A nanobody against a DUF4258 domain-containing protein

The binder covers a patch of a DUF4258 domain-containing protein from the Patescibacteria group, where a leucine-rich helix end meets neighbouring loops and strands. Hydrophobic side chains and exposed backbone lie here alongside charged residues. All structures and binding effects are predictions, obtained by scoring modelled interfaces, and none was measured.

Target sequence: MKVVFTKHATKKFTDLKLLGVFLSRKKIFSIIDKPLRTDKSSDYPNVIACGELDQTHVILVVYKIEDDIITIITFFPGRKRRYLK

Starting nanobody: QVQLQESGGGLVQPGGSLRLSCAASGDDGFIYVSGWYRQSPGKQRELVATIIVNGSTKHVYSVKGRFTISRENAKNAWYLQMNSLKPEDTGVYYCHALLEGGRHSWGQGTQVTVSS

Backbone model:
């Protein structure tokens, strides 16, 4: 399955890197492949995949699947306590 | 919503020091990255330093060794200690926050002037 990033998602890597938060496309792929938690209902048809960012936070990856293409819409940090119950 | 307010700016001679403070207030919001930016006259706003909630810091090369960012998580406050100030450090300094959920918040800015 092919993975593409929106313009917004692509810009986020640069913006976060400037702030000292380093994320790679490979990391985003690993989160989608083996998430800590997945929410398929709250933002349907988008999927929200949760992966580890650091000891207290996760990264939330919002994506959709259409015609065997995975489109990464956005990603952002969140507290483990809120998103991993 | 989170509101940010800077304080501690002013006029100082070259070689002097200032300490900037940023206080965060308002509705529920968790700050993942805290930072300071500055804007010199006629130039674009530029990053100065950041501190992540886990304590990791980053300083841009031009201020490394002279400026130190720090954070008090319990108070939702962070600081920029500026030593060995140069005229090129003159500008408006903005505090900045990257919130949980990916949103950004900005202060209104405080003037720092380094002049004889």

Residues are numbered sequentially along each chain, without an antibody numbering scheme, and every change is to the binder. At the start, CDR1 places F30 against target R79 and Y32 among target V21, L53, H57 and P77. CDR2 hydrogen-bonds to the backbone of target K17, L18 and L19. CDR3 reaches target L19 and the stretch from P77 to R79. This is the first working design, and each trial is built on and compared with the working design of the moment.

The first trial, H96G/H104R in CDR3, is predicted to impair binding. H96 rests against target L19, which H104 only grazes. Glycine removes a side chain from beside that leucine and arginine brings charge near it. Either could be costly, but the variant cannot be placed reliably on the target.

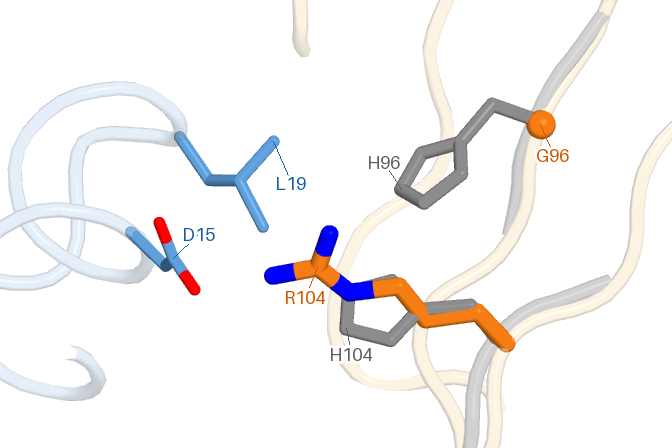
H96G/H104R overlaid on the earlier pose near target D15 and L19, with old side chains gray, new ones orange and target residues blue. Each close-up shows one of several predicted models, with close polar atoms joined by dashes; the discussion ignores those that don't recur across predictions.

F30Y/L98G/E100Q scores below the working design. F30 lies against target R79, L98 against target L19, and E100 forms a salt bridge with target R79. The changes add a hydroxyl, delete a hydrophobic side chain and neutralize an acid. With the resulting pose uncertain, their effects cannot be separated.

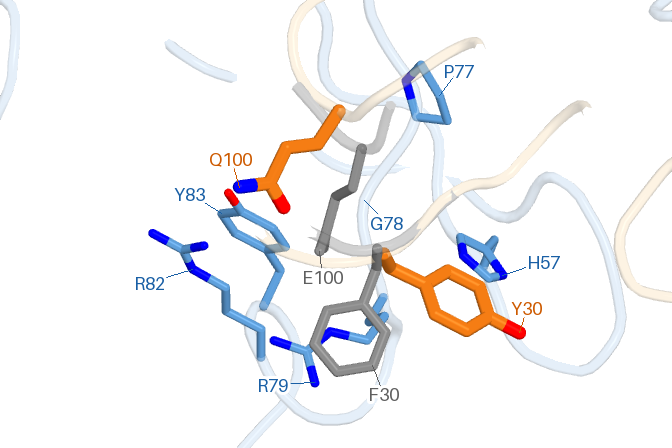
E100Q and F30Y overlaid on the earlier pose around target H57, R79, R82 and Y83.

T50L/G101S is predicted to weaken binding. T50 in CDR2 both touches target L19 and hydrogen-bonds to its backbone, while G101 in CDR3 makes a backbone-to-backbone hydrogen bond with target P77. Leucine has no hydroxyl, and serine restricts the loop more than glycine. Both are plausible costs, though no dependable pose emerges.

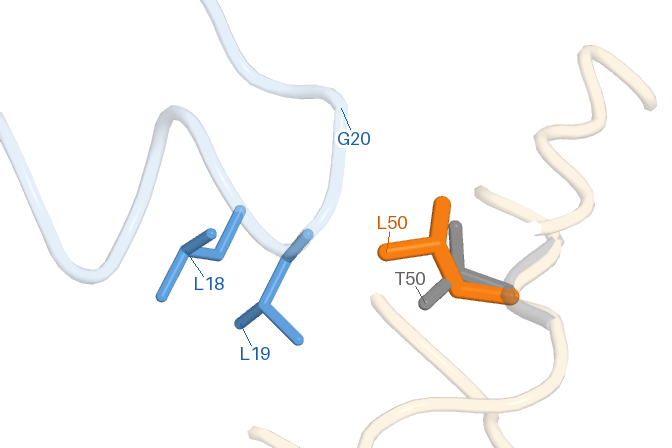
T50L overlaid on the earlier pose beside target L18, L19 and G20.

Y32I, made alone, scores below the working design. The tyrosine sits among target V21, L53, H57 and P77 and hydrogen-bonds to target D54. Isoleucine is still hydrophobic, but lacks the broad ring and polar tip that seem to suit this site. Its own placement is uncertain.

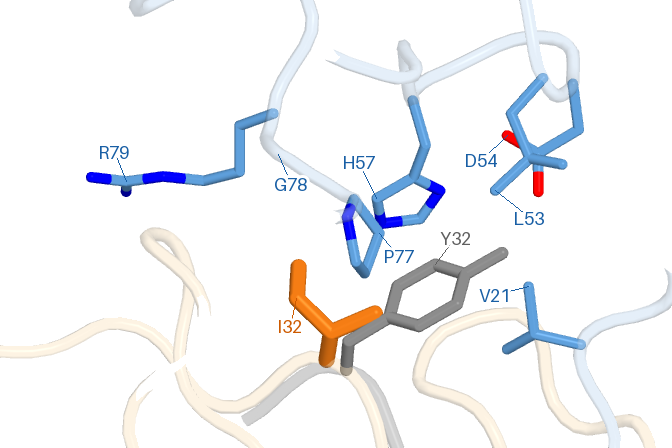
Y32I among target V21, L53, D54, H57 and P77.

With L99R, binding is predicted to suffer. This CDR3 leucine only brushes target P77, and the arginine variant has no trustworthy pose, so the contacts do not explain the loss.

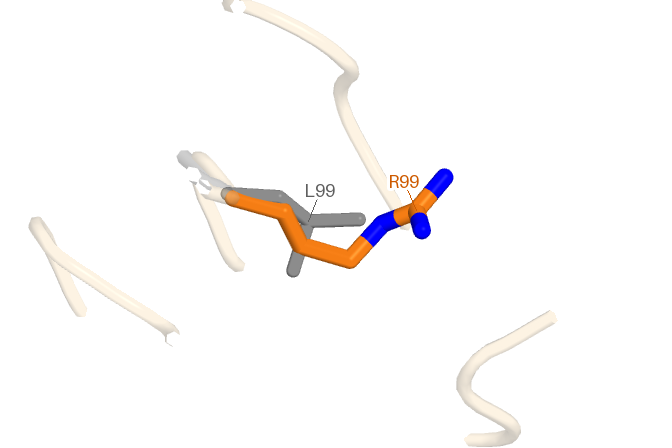
L99R, with no target residue close enough to be drawn.

T50I/G102Y scores below the working design. Isoleucine lacks the hydroxyl that T50 can offer the backbone of target L19. Tyrosine adds a large ring where G102 skims target K12, F76 and P77, possibly crowding CDR3. The modelled complex is too uncertain to tell which matters.

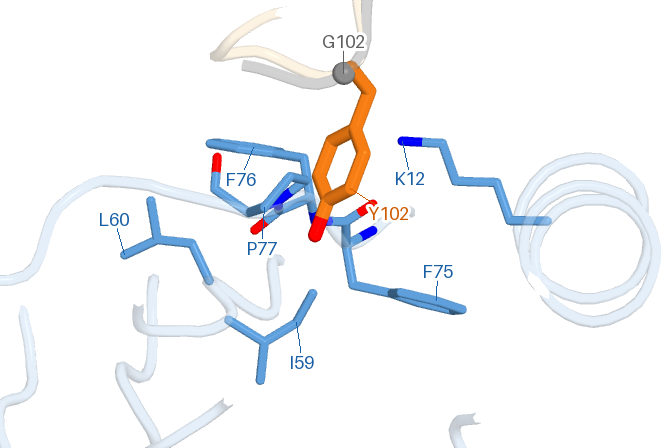
G102Y overlaid on the earlier pose near target K12, F76 and P77.

V53P/H96Y/L99R is predicted to improve binding greatly and becomes the working design. P53 in CDR2 settles against target H57, which valine only grazed. Y96 keeps the contact with target L19 using a larger ring, and R99 makes no consistent target contact. Elsewhere, F30 gains contact with target G78, and E100 reaches target R82 and hydrogen-bonds to target Y83. Y32 loses its hydrogen bond to target D54, while I52 and L98 ease away from target V21 and L19, respectively.

Since L99R scored lower alone, the gain probably comes from proline shaping CDR2, tyrosine covering the leucine, or the combination. No change can be credited individually.

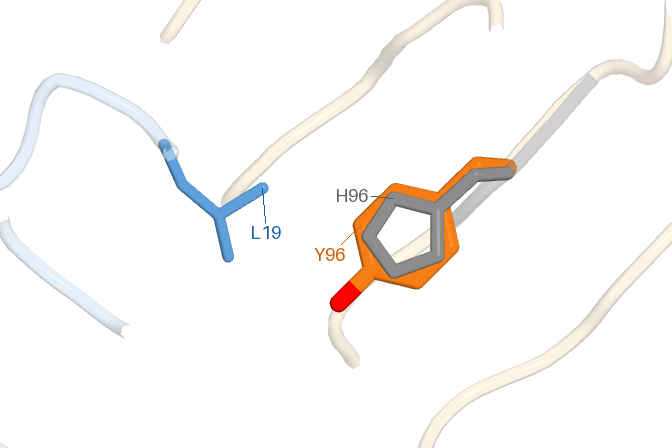
H96Y beside target L19.

D28Q/T50F scores far below the new working design. D28 in CDR1 forms a salt bridge with target R79, which neutral glutamine cannot reproduce. Phenylalanine puts a bulky ring where threonine bonds to the backbone of target L19. Either may contribute, and the variant's position on the target is unresolved.

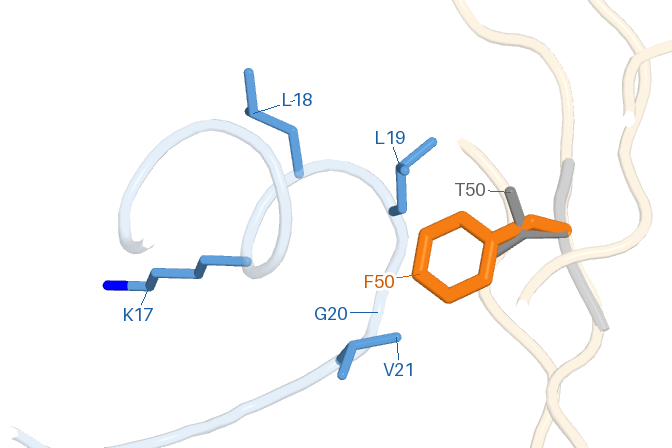
T50F overlaid on the earlier pose beside target K17 to V21.

G29L is predicted to improve binding and is carried forward. The glycine has no consistent target contact, and leucine just brushes target R79, but Y32 regains its hydrogen bond to target D54. The benefit may be indirect, with a less flexible residue helping to position CDR1.

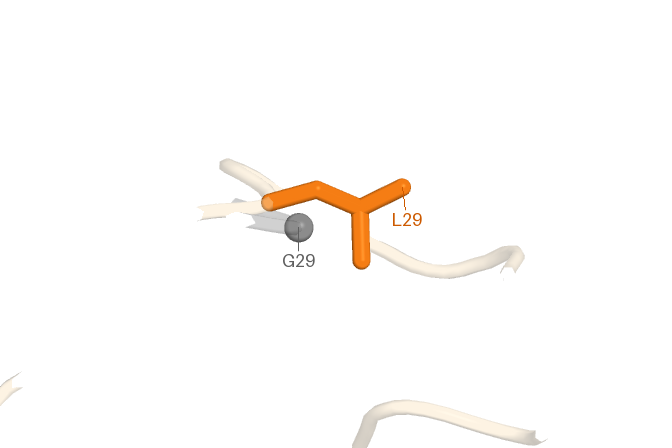
G29L, with no target residue close enough to be drawn.

D28Q/T50V scores below the working design. D28 now forms salt bridges with target R79 and R82, whereas Q28 makes no lasting contact. V50 still touches target L19, and binder V33 joins it, but the hydrogen bond to that leucine's backbone is gone. Valine is nearly threonine's shape, so the lost polar interactions, at either position or both, are the likely cost.

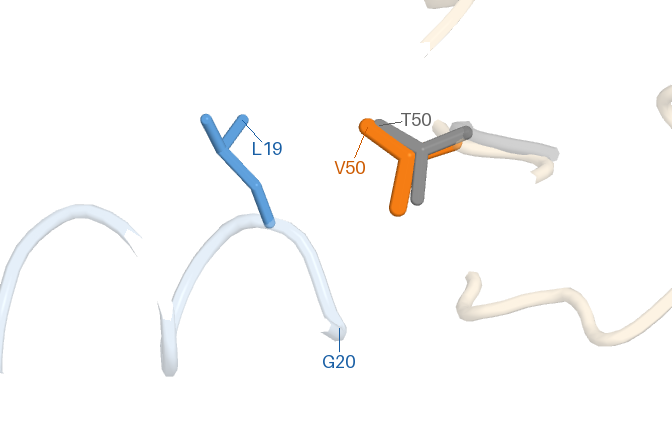
T50V next to target L19 and G20.

T50V/G101S is predicted to impair binding severely. Again V50 and V33 touch target L19 without the hydrogen bond from position 50. S101 grazes target F76 and P77, just as glycine does in this working design. The contacts do not explain the size of the drop, although serine may strain the loop.

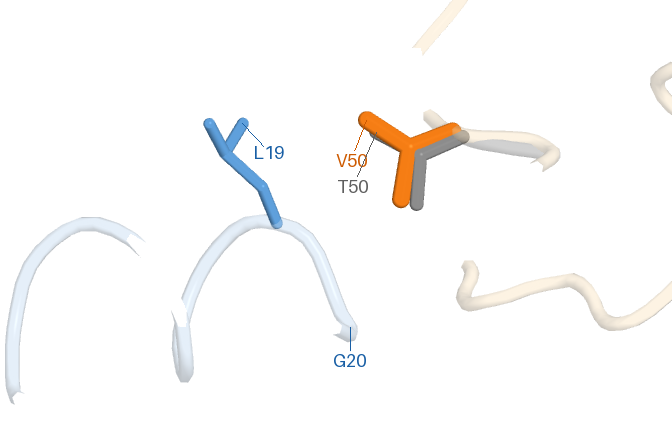
T50V alongside target L19 and G20.

V33A/E100Y falls far below the working design in score. V33 only lightly touches target L19 and V21, whereas E100 forms salt bridges with target R79 and R82 and a hydrogen bond with target Y83. Losing that charge is the more obvious suspect, but alanine could also loosen the binder's structure, and the pose is unreliable.

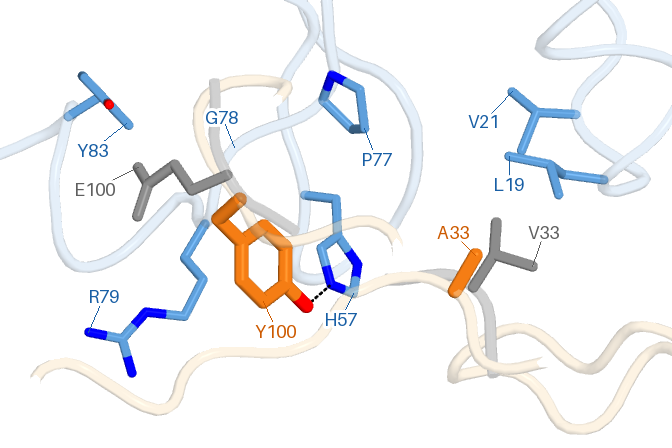
E100Y and V33A with target L19, V21, R79 and Y83.

For F30W/Y32F/E100M, the prediction is much weaker binding. Tryptophan enlarges a ring already lying against target H57, P77, G78 and R79. Phenylalanine removes the hydroxyl that Y32 offers target D54, and methionine cannot replace the salt bridges of E100. No convincing complex is found to distinguish these effects.

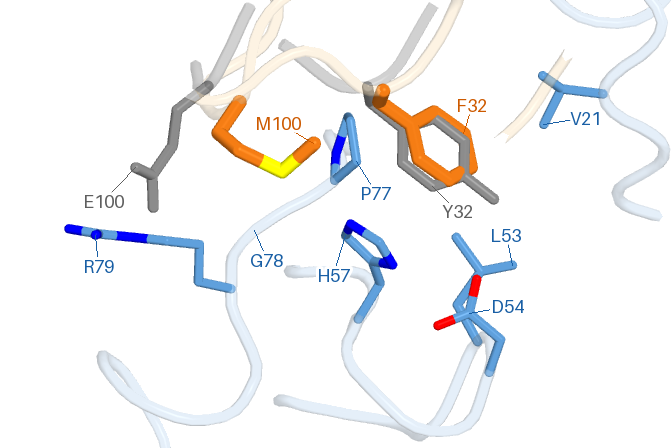
Y32F and E100M near target V21, D54, H57 and R79.

F30D/L98Y scores above the working design and replaces it. D30 gives up the ring's contacts with target P77 and G78, but hydrogen-bonds to target H57 and stays against target R79, where a negative charge should be welcome. Y98 lies firmly against target L16, L19 and P77, which leucine only skimmed. G101 recovers its backbone hydrogen bond with target P77 and Y32 fits closer to target D54, while P53 eases off target H57. Both changes look useful, but their shares of the gain are unknown.

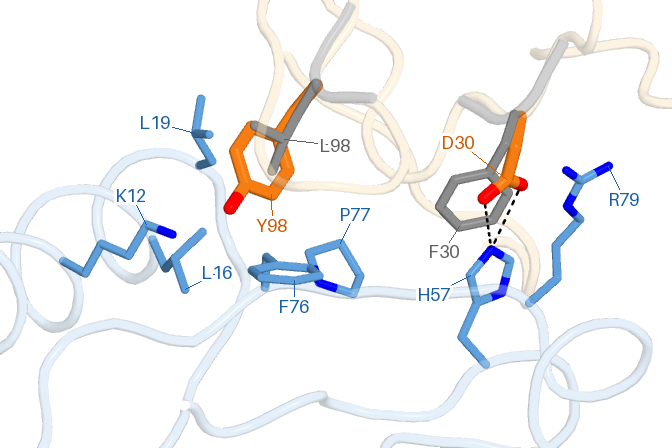
F30D and L98Y with target L16, L19, H57, P77 and R79.

Y98N is predicted to impair binding sharply. Asparagine keeps contact with target L19 but not with target L16 or P77. G101 loses its backbone hydrogen bond, and a new contact between V33 and target L19 does not compensate. This single change suggests that the large ring both fills a hydrophobic space and holds CDR3 against the target.

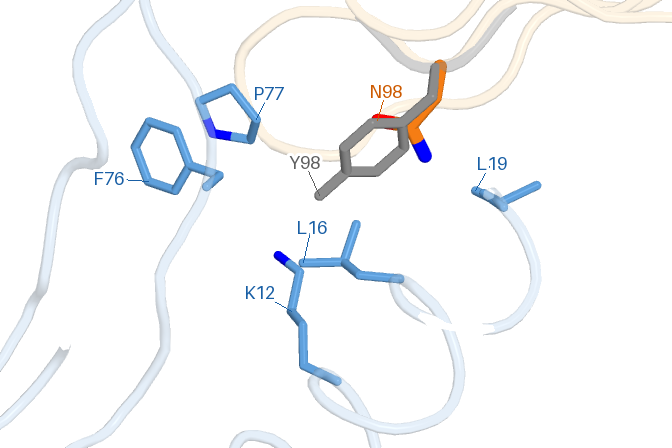
Y98N among target L16, L19, F76 and P77.

D30L/P53L/Y98F scores far below the working design. Leucine at binder position 30 cannot keep the side-chain hydrogen bond to target H57. P53 only brushes target T56 and H57, but replacing it may relax CDR2. Phenylalanine retains the ring at position 98 without its hydroxyl. The pose is uncertain, and the result does not establish that this hydroxyl is needed.

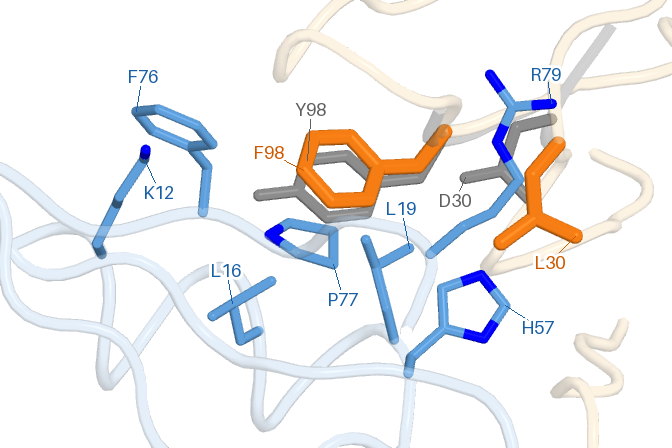
Y98F and D30L overlaid on the earlier pose near target L16, L19, H57, P77 and R79.

V33P/G101I is predicted to weaken binding greatly. V33 has only glancing contact with target L19 and V21, but proline could distort the backbone next to Y32. Isoleucine adds branched bulk where G101 bonds to the backbone of target P77. Both explanations remain tentative without a reliable pose.

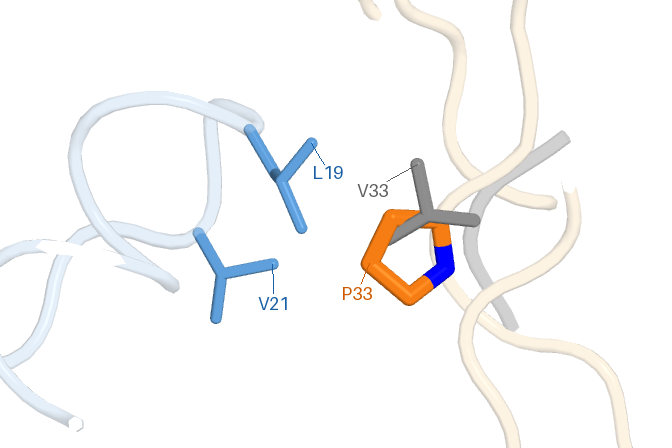
V33P beside target L19 and V21.

The best design overall carries G29L/F30D/V53P/H96Y/L98Y/L99R. It scores far above the starting nanobody, and its interface is predicted with confidence.

Final nanobody: QVQLQESGGGLVQPGGSLRLSCAASGDDLDIYVSGWYRQSPGKQRELVATIIPNGSTKHVYSVKGRFTISRENAKNAWYLQMNSLKPEDTGVYYCYAYREGGRHSWGQGTQVTVSS

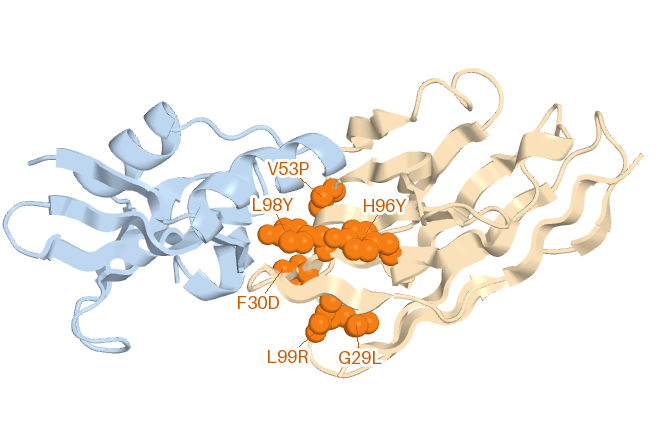
The final complex, with the target pale blue, the binder pale orange and side chains that differ from the start as orange spheres.

The predictions favor a binder that covers the hydrophobic patch around target L19 and meets the polar groups around it. Binder Y96 lies against that leucine, and Y98 spans target L16, L19 and P77. Binder Y32 provides a ring for target V21, L53, H57 and P77 and a hydroxyl for target D54. The single changes Y32I and Y98N give the clearest support for large aromatic side chains at positions 32 and 98.

Around this core, the favored design has acids at binder positions 28 and 100 for target R79 and R82, and an aspartate at 30 for target H57. Binder T50 and K58 hydrogen-bond to the target backbone from K17 to L19, while G101 bonds to the backbone of target P77. Leucine at binder position 29, and perhaps proline at 53, may help through loop shape. The predictions argue against shrinking the rings at 32 and 98, neutralizing the acids, replacing T50 with a purely hydrophobic residue or adding a side chain at 101, although the last three cautions rest on changes tested only in combination.